The target was the hemin binding protein of Legionella spiritensis.

Target sequence: MTFTAKIAALAGSFLFAGAISAATPNLPACPDAGAIKAQGLSMAEQLLPGMYIAYDVGQYNTEGFWFFGIGPVEAEDENAALVSGNKSLTTLSGQPTAEQDEDGNIYCAYSLSDANMQAYAVEISGSLSKARFRHYFHK

Starting minibinder sequence: MSIKGQIDNLITQIVNAPQGEKMPLYKKAKKLAEKNPEDFLEFVEDFEGAEELDDDKMQVILNAMFMLGLN

The predicted pose of the binder on its target:
Amino acid sequence: MTFTAKIAALAGSFLFAGAISAATPNLPACPDAGAIKAQGLSMAEQLLPGMYIAYDVGQYNTEGFWFFGIGPVEAEDENAALVSGNKSLTTLSGQPTAEQDEDGNIYCAYSLSDANMQAYAVEISGSLSKARFRHYFHK
Amino acid sequence: MSIKGQIDNLITQIVNAPQGEKMPLYKKAKKLAEKNPEDFLEFVEDFEGAEELDDDKMQVILNAMFMLGLN
């Protein structure tokens, strides 16, 4: 095995450590998509005229608290947005690894069958603001 | 009943309500907290100071603080 191949193997081990990083104190495990779907969404908030975030707060079987949201949701009002958001939630999938944004907020990106919508869980911390959370759902 | 007691009752109602029925209760709690910001802050301080934190209520309180635009 060449020196270059040994460096690639070490980088691969770092990615495994990243995938196992649920055991590290700095990168919590992302909520399981099944836990998020089981709870559902209880709130909707307007982003722009006719565009909403459908969201909730939960532990989702983790040791922390997370905002989870789906957006942008096209709807006539908050109730319609919540119904539509919960319908889209049934397609939630993915096994993301936690990432950090430039403010140090910890987030997890999930997939939905509708590619026009984003699904994020963001860990609740002192650095997270309402404006920052809303920003995840801009296209 | 005190404002803090009314806040606690609404939070308890939200905890126990079905997901599809929570949004009007959250809006009611938001309005009560907006009219009584000092009582809401005192409620949160009392809650945070408790020896054992109720995680179900914590979820509701965090969501309510987010609705109020608190960081």

All structures and binding effects here were computed, not measured, and may be mistaken.

The first binder mutant, Q59Y/F66K, was predicted to bind far worse than the starting design, which remained the baseline. On binder helix 4, Gln59 had hydrogen-bonded to the target backbone, and Phe66 had nestled among target Tyr55, Phe67, Lys130 and Phe133. The mutant could not be placed reliably, but lysine plausibly suited neither those aromatic rings nor the neighbouring positive charge.

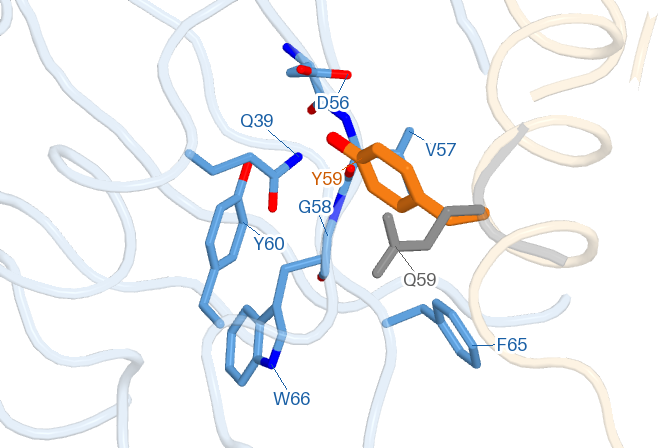
Q59Y is overlaid on the starting pose, with the old side chain gray, the new one orange, and target residues including Val57 and Phe65 blue. Here and below, any dashes link polar atoms that lie close in one sampled model; the text counts only contacts that most of the models share.

Predicted affinity rose with Q19M/N63M, which became the baseline. On binder helix 2, Met19 traded hydrogen bonds for packing along target Gln39 to Ser42. Binder Asn63 had touched only target Val57, whereas Met63 also reached Met43, Tyr55 and Asp56. The longer, nonpolar side chain may have filled this patch better, although the pose shifted and neither mutation was tested alone.

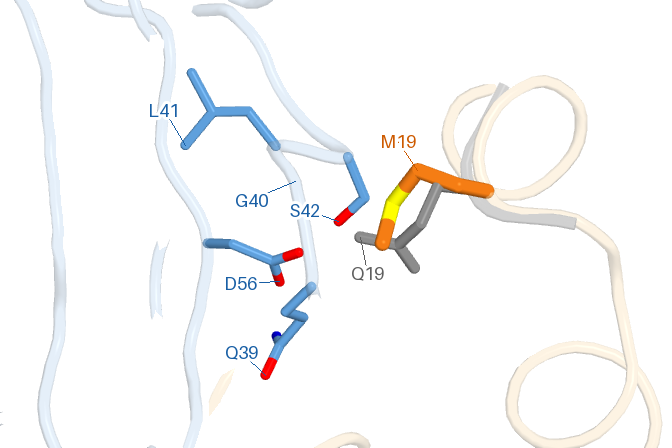
Q19M is shown beside target Gln39 to Ser42 and Asp56.

M19N/L70Q left predicted affinity about level and was not kept. Binder Asn19 stayed against target Ser42 and hydrogen-bonded to the Leu41 backbone. In the binder's tail, Gln70 lost the contacts leucine had made with target Glu45 and Lys130. Either both positions were tolerant or the effects cancelled.

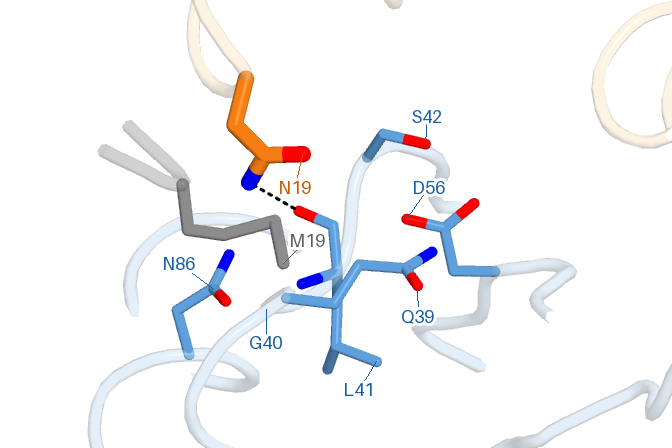
M19N appears with target Leu41, Ser42 and Asp56.

M58D/L62A ranked far lower than the baseline. On binder helix 4, Met58 and Leu62 had both rested against target Phe65, with the leucine also reaching Ile124. No dependable pose emerged, but adding a charge and shortening a side chain probably left this hydrophobic surface poorly covered.

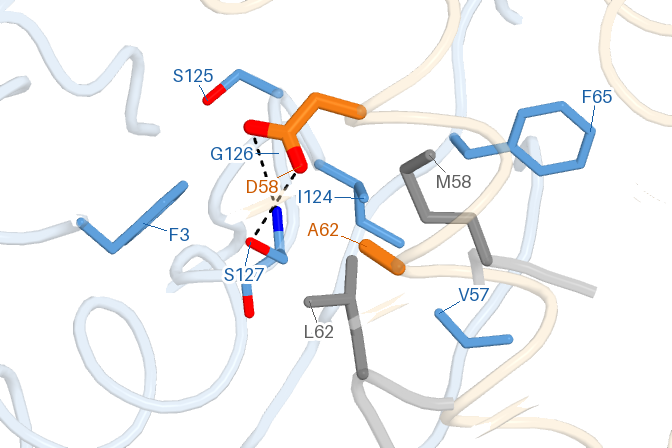
M58D/L62A is drawn near target Val57, Phe65 and Ile124.

M23L/M58Q was predicted to bind about as well as the baseline and was set aside. On binder helix 2, Leu23 kept methionine's contacts with target Met43 and Leu82 but lost Glu78 and Asn79. Binder Gln58 still lay against target Phe65 and, along with binder Phe47 and Glu48, picked up target Leu15. A long, neutral side chain thus seemed acceptable at position 58.

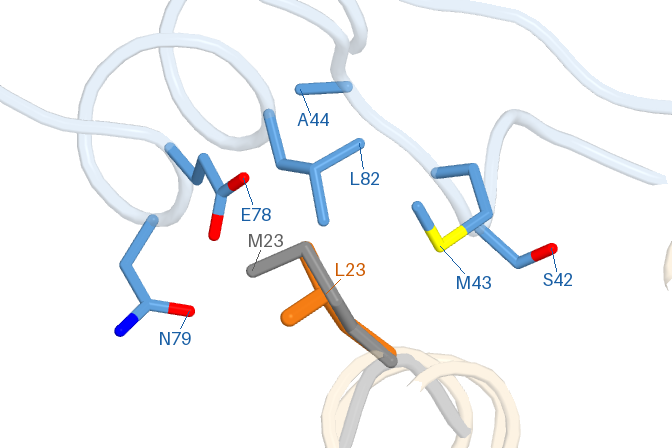
M23L is superimposed near target Met43, Glu78 and Leu82.

L62M/M67E was predicted to diminish binding. Binder Met62 retained target Phe65 and Ile124 and added Leu15. Binder Glu67 exchanged packing against target Met43 for a hydrogen bond to Tyr55 and a salt bridge with Lys130, but sat close to target Glu45. Repulsion between the two acids may have outweighed those gains.

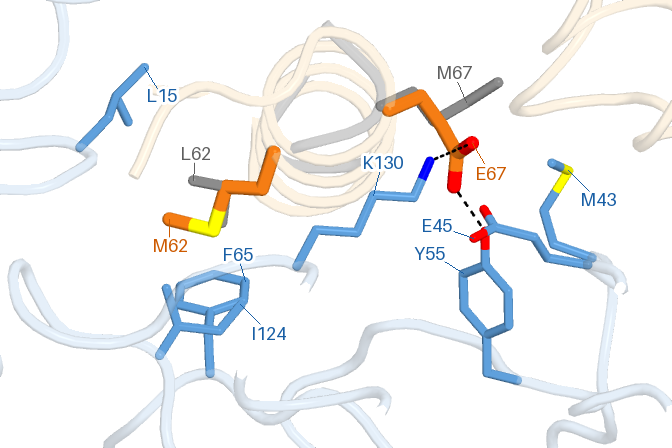
L62M/M67E is overlaid among target Glu45, Tyr55, Phe65 and Lys130.

With E48V/M63F, predicted affinity fell sharply. Glu48, on binder helix 3, had made no lasting contact, while Met63 had fitted against target Met43 and Tyr55 to Val57. A rigid ring may not have fitted where methionine could bend, though the mutant's placement was too uncertain to confirm this.

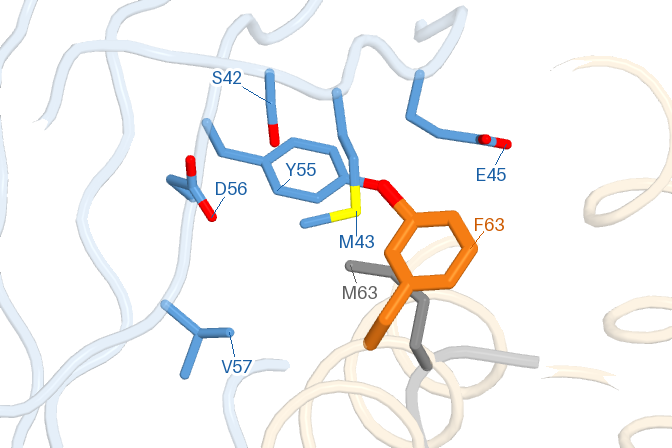
M63F is shown with target Met43, Tyr55 and Val57.

M19Q/D55Q was predicted to boost binding and became the baseline. The restored binder Gln19 gave up methionine's packing to hydrogen-bond again with target Asp56 and the Gln39 backbone. On binder helix 4, Gln55 kept contact with target Phe65 but not target Gln59. The recovered bonds or the removal of a charge beside an aromatic ring could have helped. Of the earlier mutations, only N63M now remained.

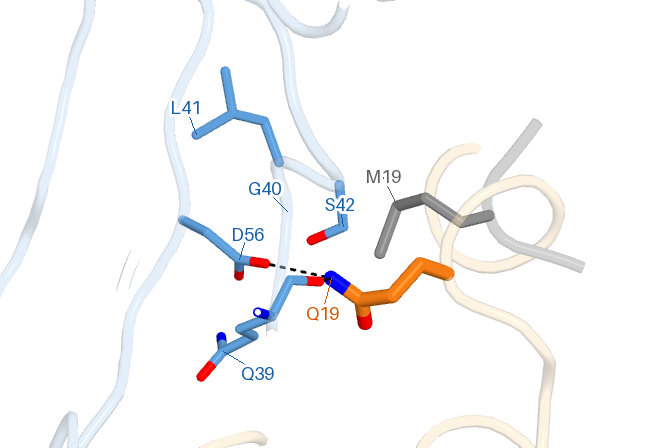
M19Q appears beside target Gln39, Gly40 and Asp56.

M23R/L53I ranked about level with the baseline and was dropped. Binder Arg23 still touched target Met43 and formed a salt bridge with Glu78, perhaps offsetting the loss of Asn79 and Leu82. Position 53, in a binder loop, made no persistent contact with either side chain.

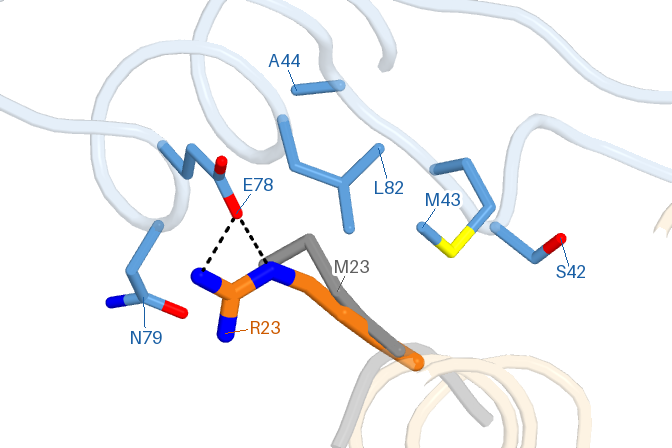
M23R is drawn with target Met43, Glu78 and Leu82.

For M23R/Q59R, predicted affinity hardly moved, and the baseline stood. Binder Arg23 again paired with target Glu78. Binder Arg59 preserved glutamine's hydrogen bond to the target Val57 backbone, while adding contact with Gln39 and a salt bridge to Asp56. The extra ion pairs brought no net benefit, possibly because charged groups must shed water to form them.

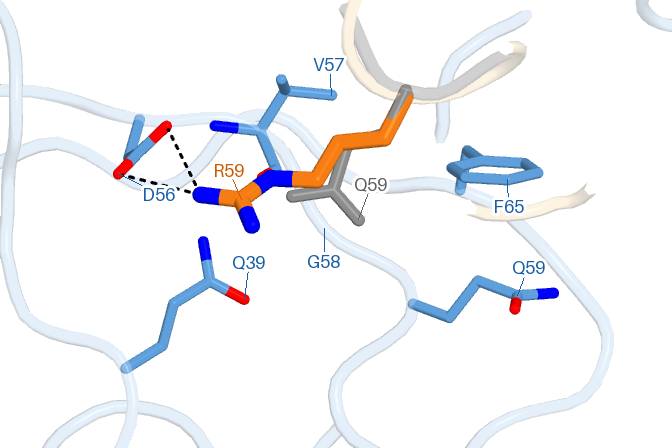
Q59R is shown among target Gln39, Asp56, Val57 and Phe65.

K22E/F66L was predicted to bind much worse. On binder helix 2, Glu22 touched target Ser42 as lysine had, despite the reversed charge. Binder Leu66 held target Tyr55 and Phe67 but no longer reached Lys130 or Phe133, suggesting an underfilled pocket. The pose also shifted, costing binder helix 3 its contacts with target Phe3 and Lys6. Either mutation could have been responsible.

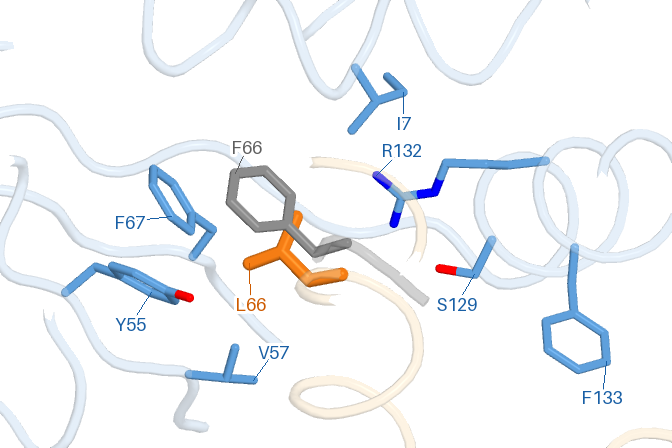
F66L appears near target Tyr55, Phe67 and Phe133.

Predicted affinity decreased steeply with M58V/L62I. Both binder residues kept target Phe65, but position 58 lost target Phe14, and position 62 swapped target Leu15 for Val57 and Leu128. In the altered pose, binder helix 3 left target Phe3, Lys6 and Ile7. Hydrophobicity alone seemed insufficient, perhaps because valine and isoleucine branch close to the backbone and suit a helix less well.

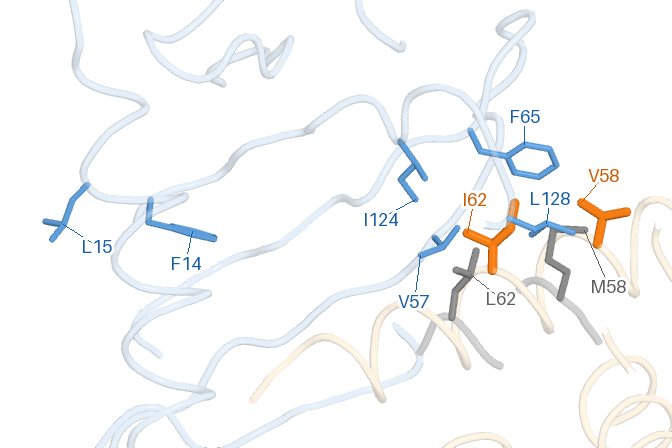
M58V/L62I is drawn with target Phe14, Leu15, Phe65 and Ile124.

Q59R/F66H increased predicted affinity and was adopted as the baseline. Binder Arg59 added its salt bridge with target Asp56 while keeping the backbone bond to Val57. Binder His66 retained phenylalanine's contacts with target Tyr55, Phe67, Lys130 and Phe133, and gained a hydrogen bond to target Glu45. A polar ring plausibly suited this aromatic pocket with its charged edge. The earlier neutral result for M23R/Q59R pointed toward the histidine, but did not isolate it.

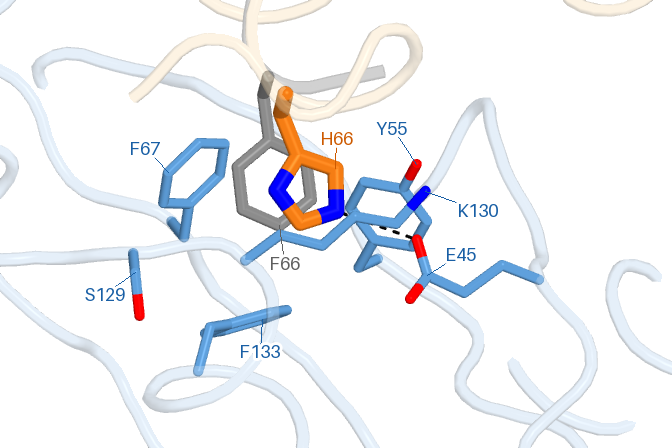
F66H is shown among target Glu45, Tyr55, Phe67 and Phe133.

E45L/M63Q ranked much lower than this baseline. Binder Glu45, on helix 3, had leaned on target Leu10, whereas leucine there only grazed target Leu128. Binder Gln63 hydrogen-bonded to target Ser42 and the Val57 backbone but lost Met43. Meanwhile, binder helix 3 moved from target Phe3, Lys6 and Ile7 toward Phe133 and Phe137. The new bonds apparently did not make up for the disturbed packing.

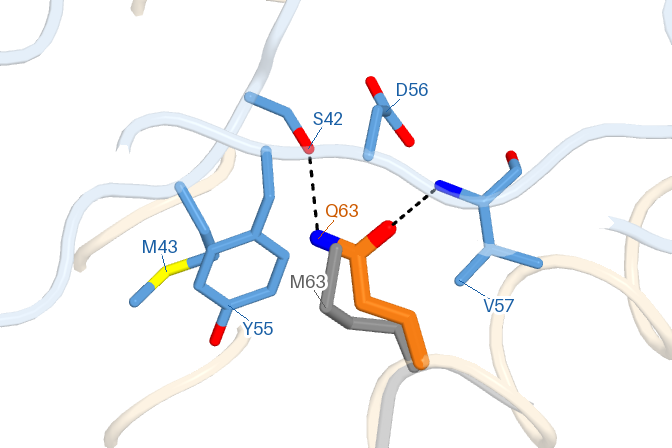
M63Q is superimposed beside target Ser42, Met43 and Val57.

R59K/M63Q was predicted to diminish binding greatly. Binder Lys59 kept the positive charge but made neither arginine's salt bridge with target Asp56 nor its backbone hydrogen bond. Binder Gln63 again exchanged target Met43 for polar bonds, and the pose again shifted. Two large losses sharing M63Q suggested that methionine mattered here, although each carried a second mutation.

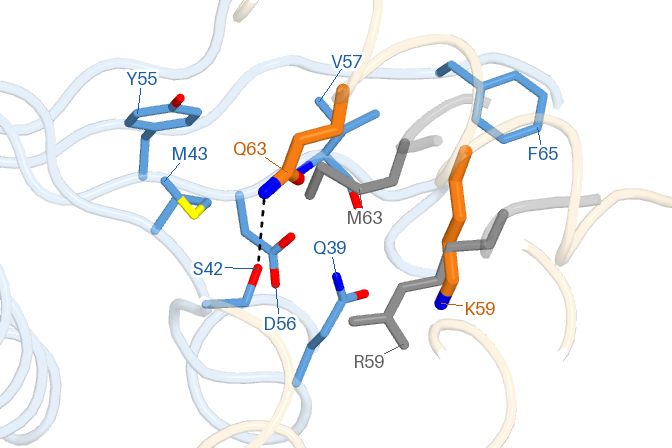
R59K/M63Q appears with target Met43, Asp56, Val57 and Phe65.

Predicted affinity fell far below the baseline with M23K/H66F. Binder Lys23 formed a salt bridge with target Glu78 and a hydrogen bond with Asn79, but lost Leu82. Binder Phe66 kept the pocket contacts without the bond to target Glu45. Since arginine at 23 and phenylalanine at 66 had both been tolerated earlier, the contacts did not fully explain so large a drop.

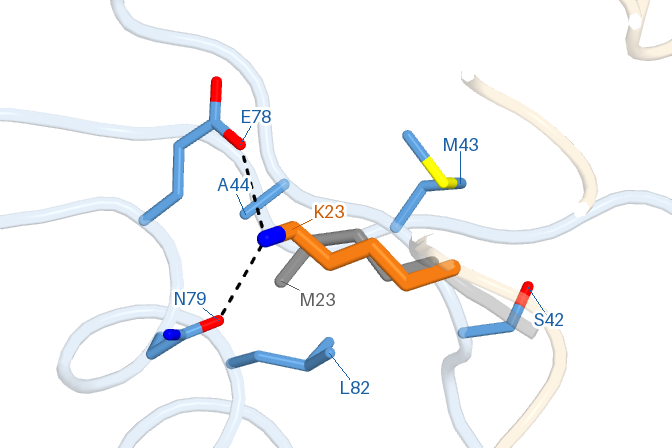
M23K is drawn near target Glu78, Asn79 and Leu82.

P37Q/E45P was predicted to bind worse. On binder helix 3, Pro37 had touched target Phe3 and binder Glu45 had touched target Leu10, but neither replacement held a contact. The pose shifted, and binder Leu41 lost target Lys6, Ile7 and Leu10. A proline within the helix may have distorted it, although its effect could not be separated from that of P37Q.

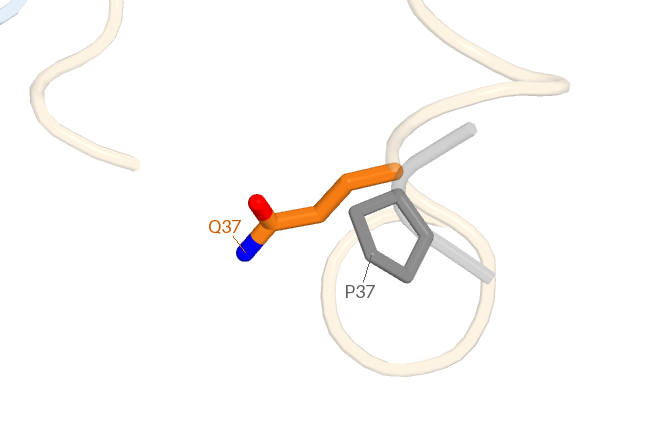
P37Q is shown in overlay, with no target residue near enough to draw.

The best design overall carried D55Q/Q59R/N63M/F66H and was predicted to bind far better than the start, with a confidently modelled interface.

Final sequence: MSIKGQIDNLITQIVNAPQGEKMPLYKKAKKLAEKNPEDFLEFVEDFEGAEELDQDKMRVILMAMHMLGLN

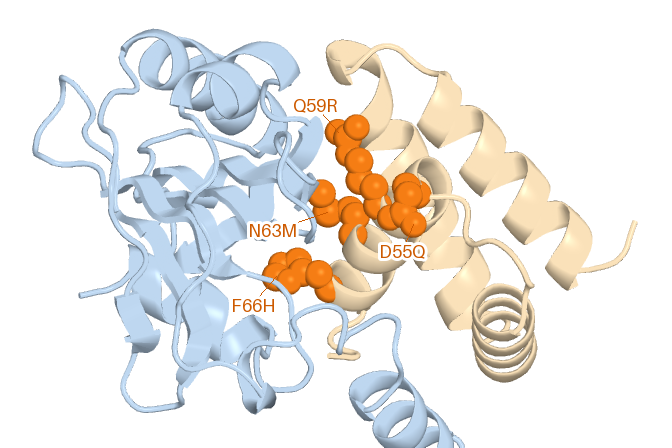
The final complex has the target in pale blue, the binder in pale orange and the D55Q/Q59R/N63M/F66H side chains as orange spheres.

Taken together, the predictions favored an interface centred on binder helix 4, though all the evidence came from paired mutations. The preferred side chains were flexible, nonpolar Met63 against target Met43 and Tyr55, Leu62 and an unbranched, neutral residue at 58 over target Phe65, and uncharged Met67 against target Met43. Polar groups did best where packing was preserved, as with binder His66 bonding to target Glu45 and binder Arg59 to target Asp56. The best design also had neutral Gln55 beside target Phe65 and hydrogen-bonding Gln19 on helix 2, where position 23 accepted methionine, leucine or arginine. Binder Pro37 and Leu41 lay against the target's N-terminal helix, and mutants that lost these contacts ranked lower.

The predictions argued against mutants with an acid at binder position 22, 58 or 67, alanine at 62, branching near the backbone at 58 and 62, phenylalanine or glutamine at 63, lysine or leucine at 66, or proline at 45. They did not reward new hydrogen bonds or salt bridges gained at the expense of helix 4's hydrophobic fit.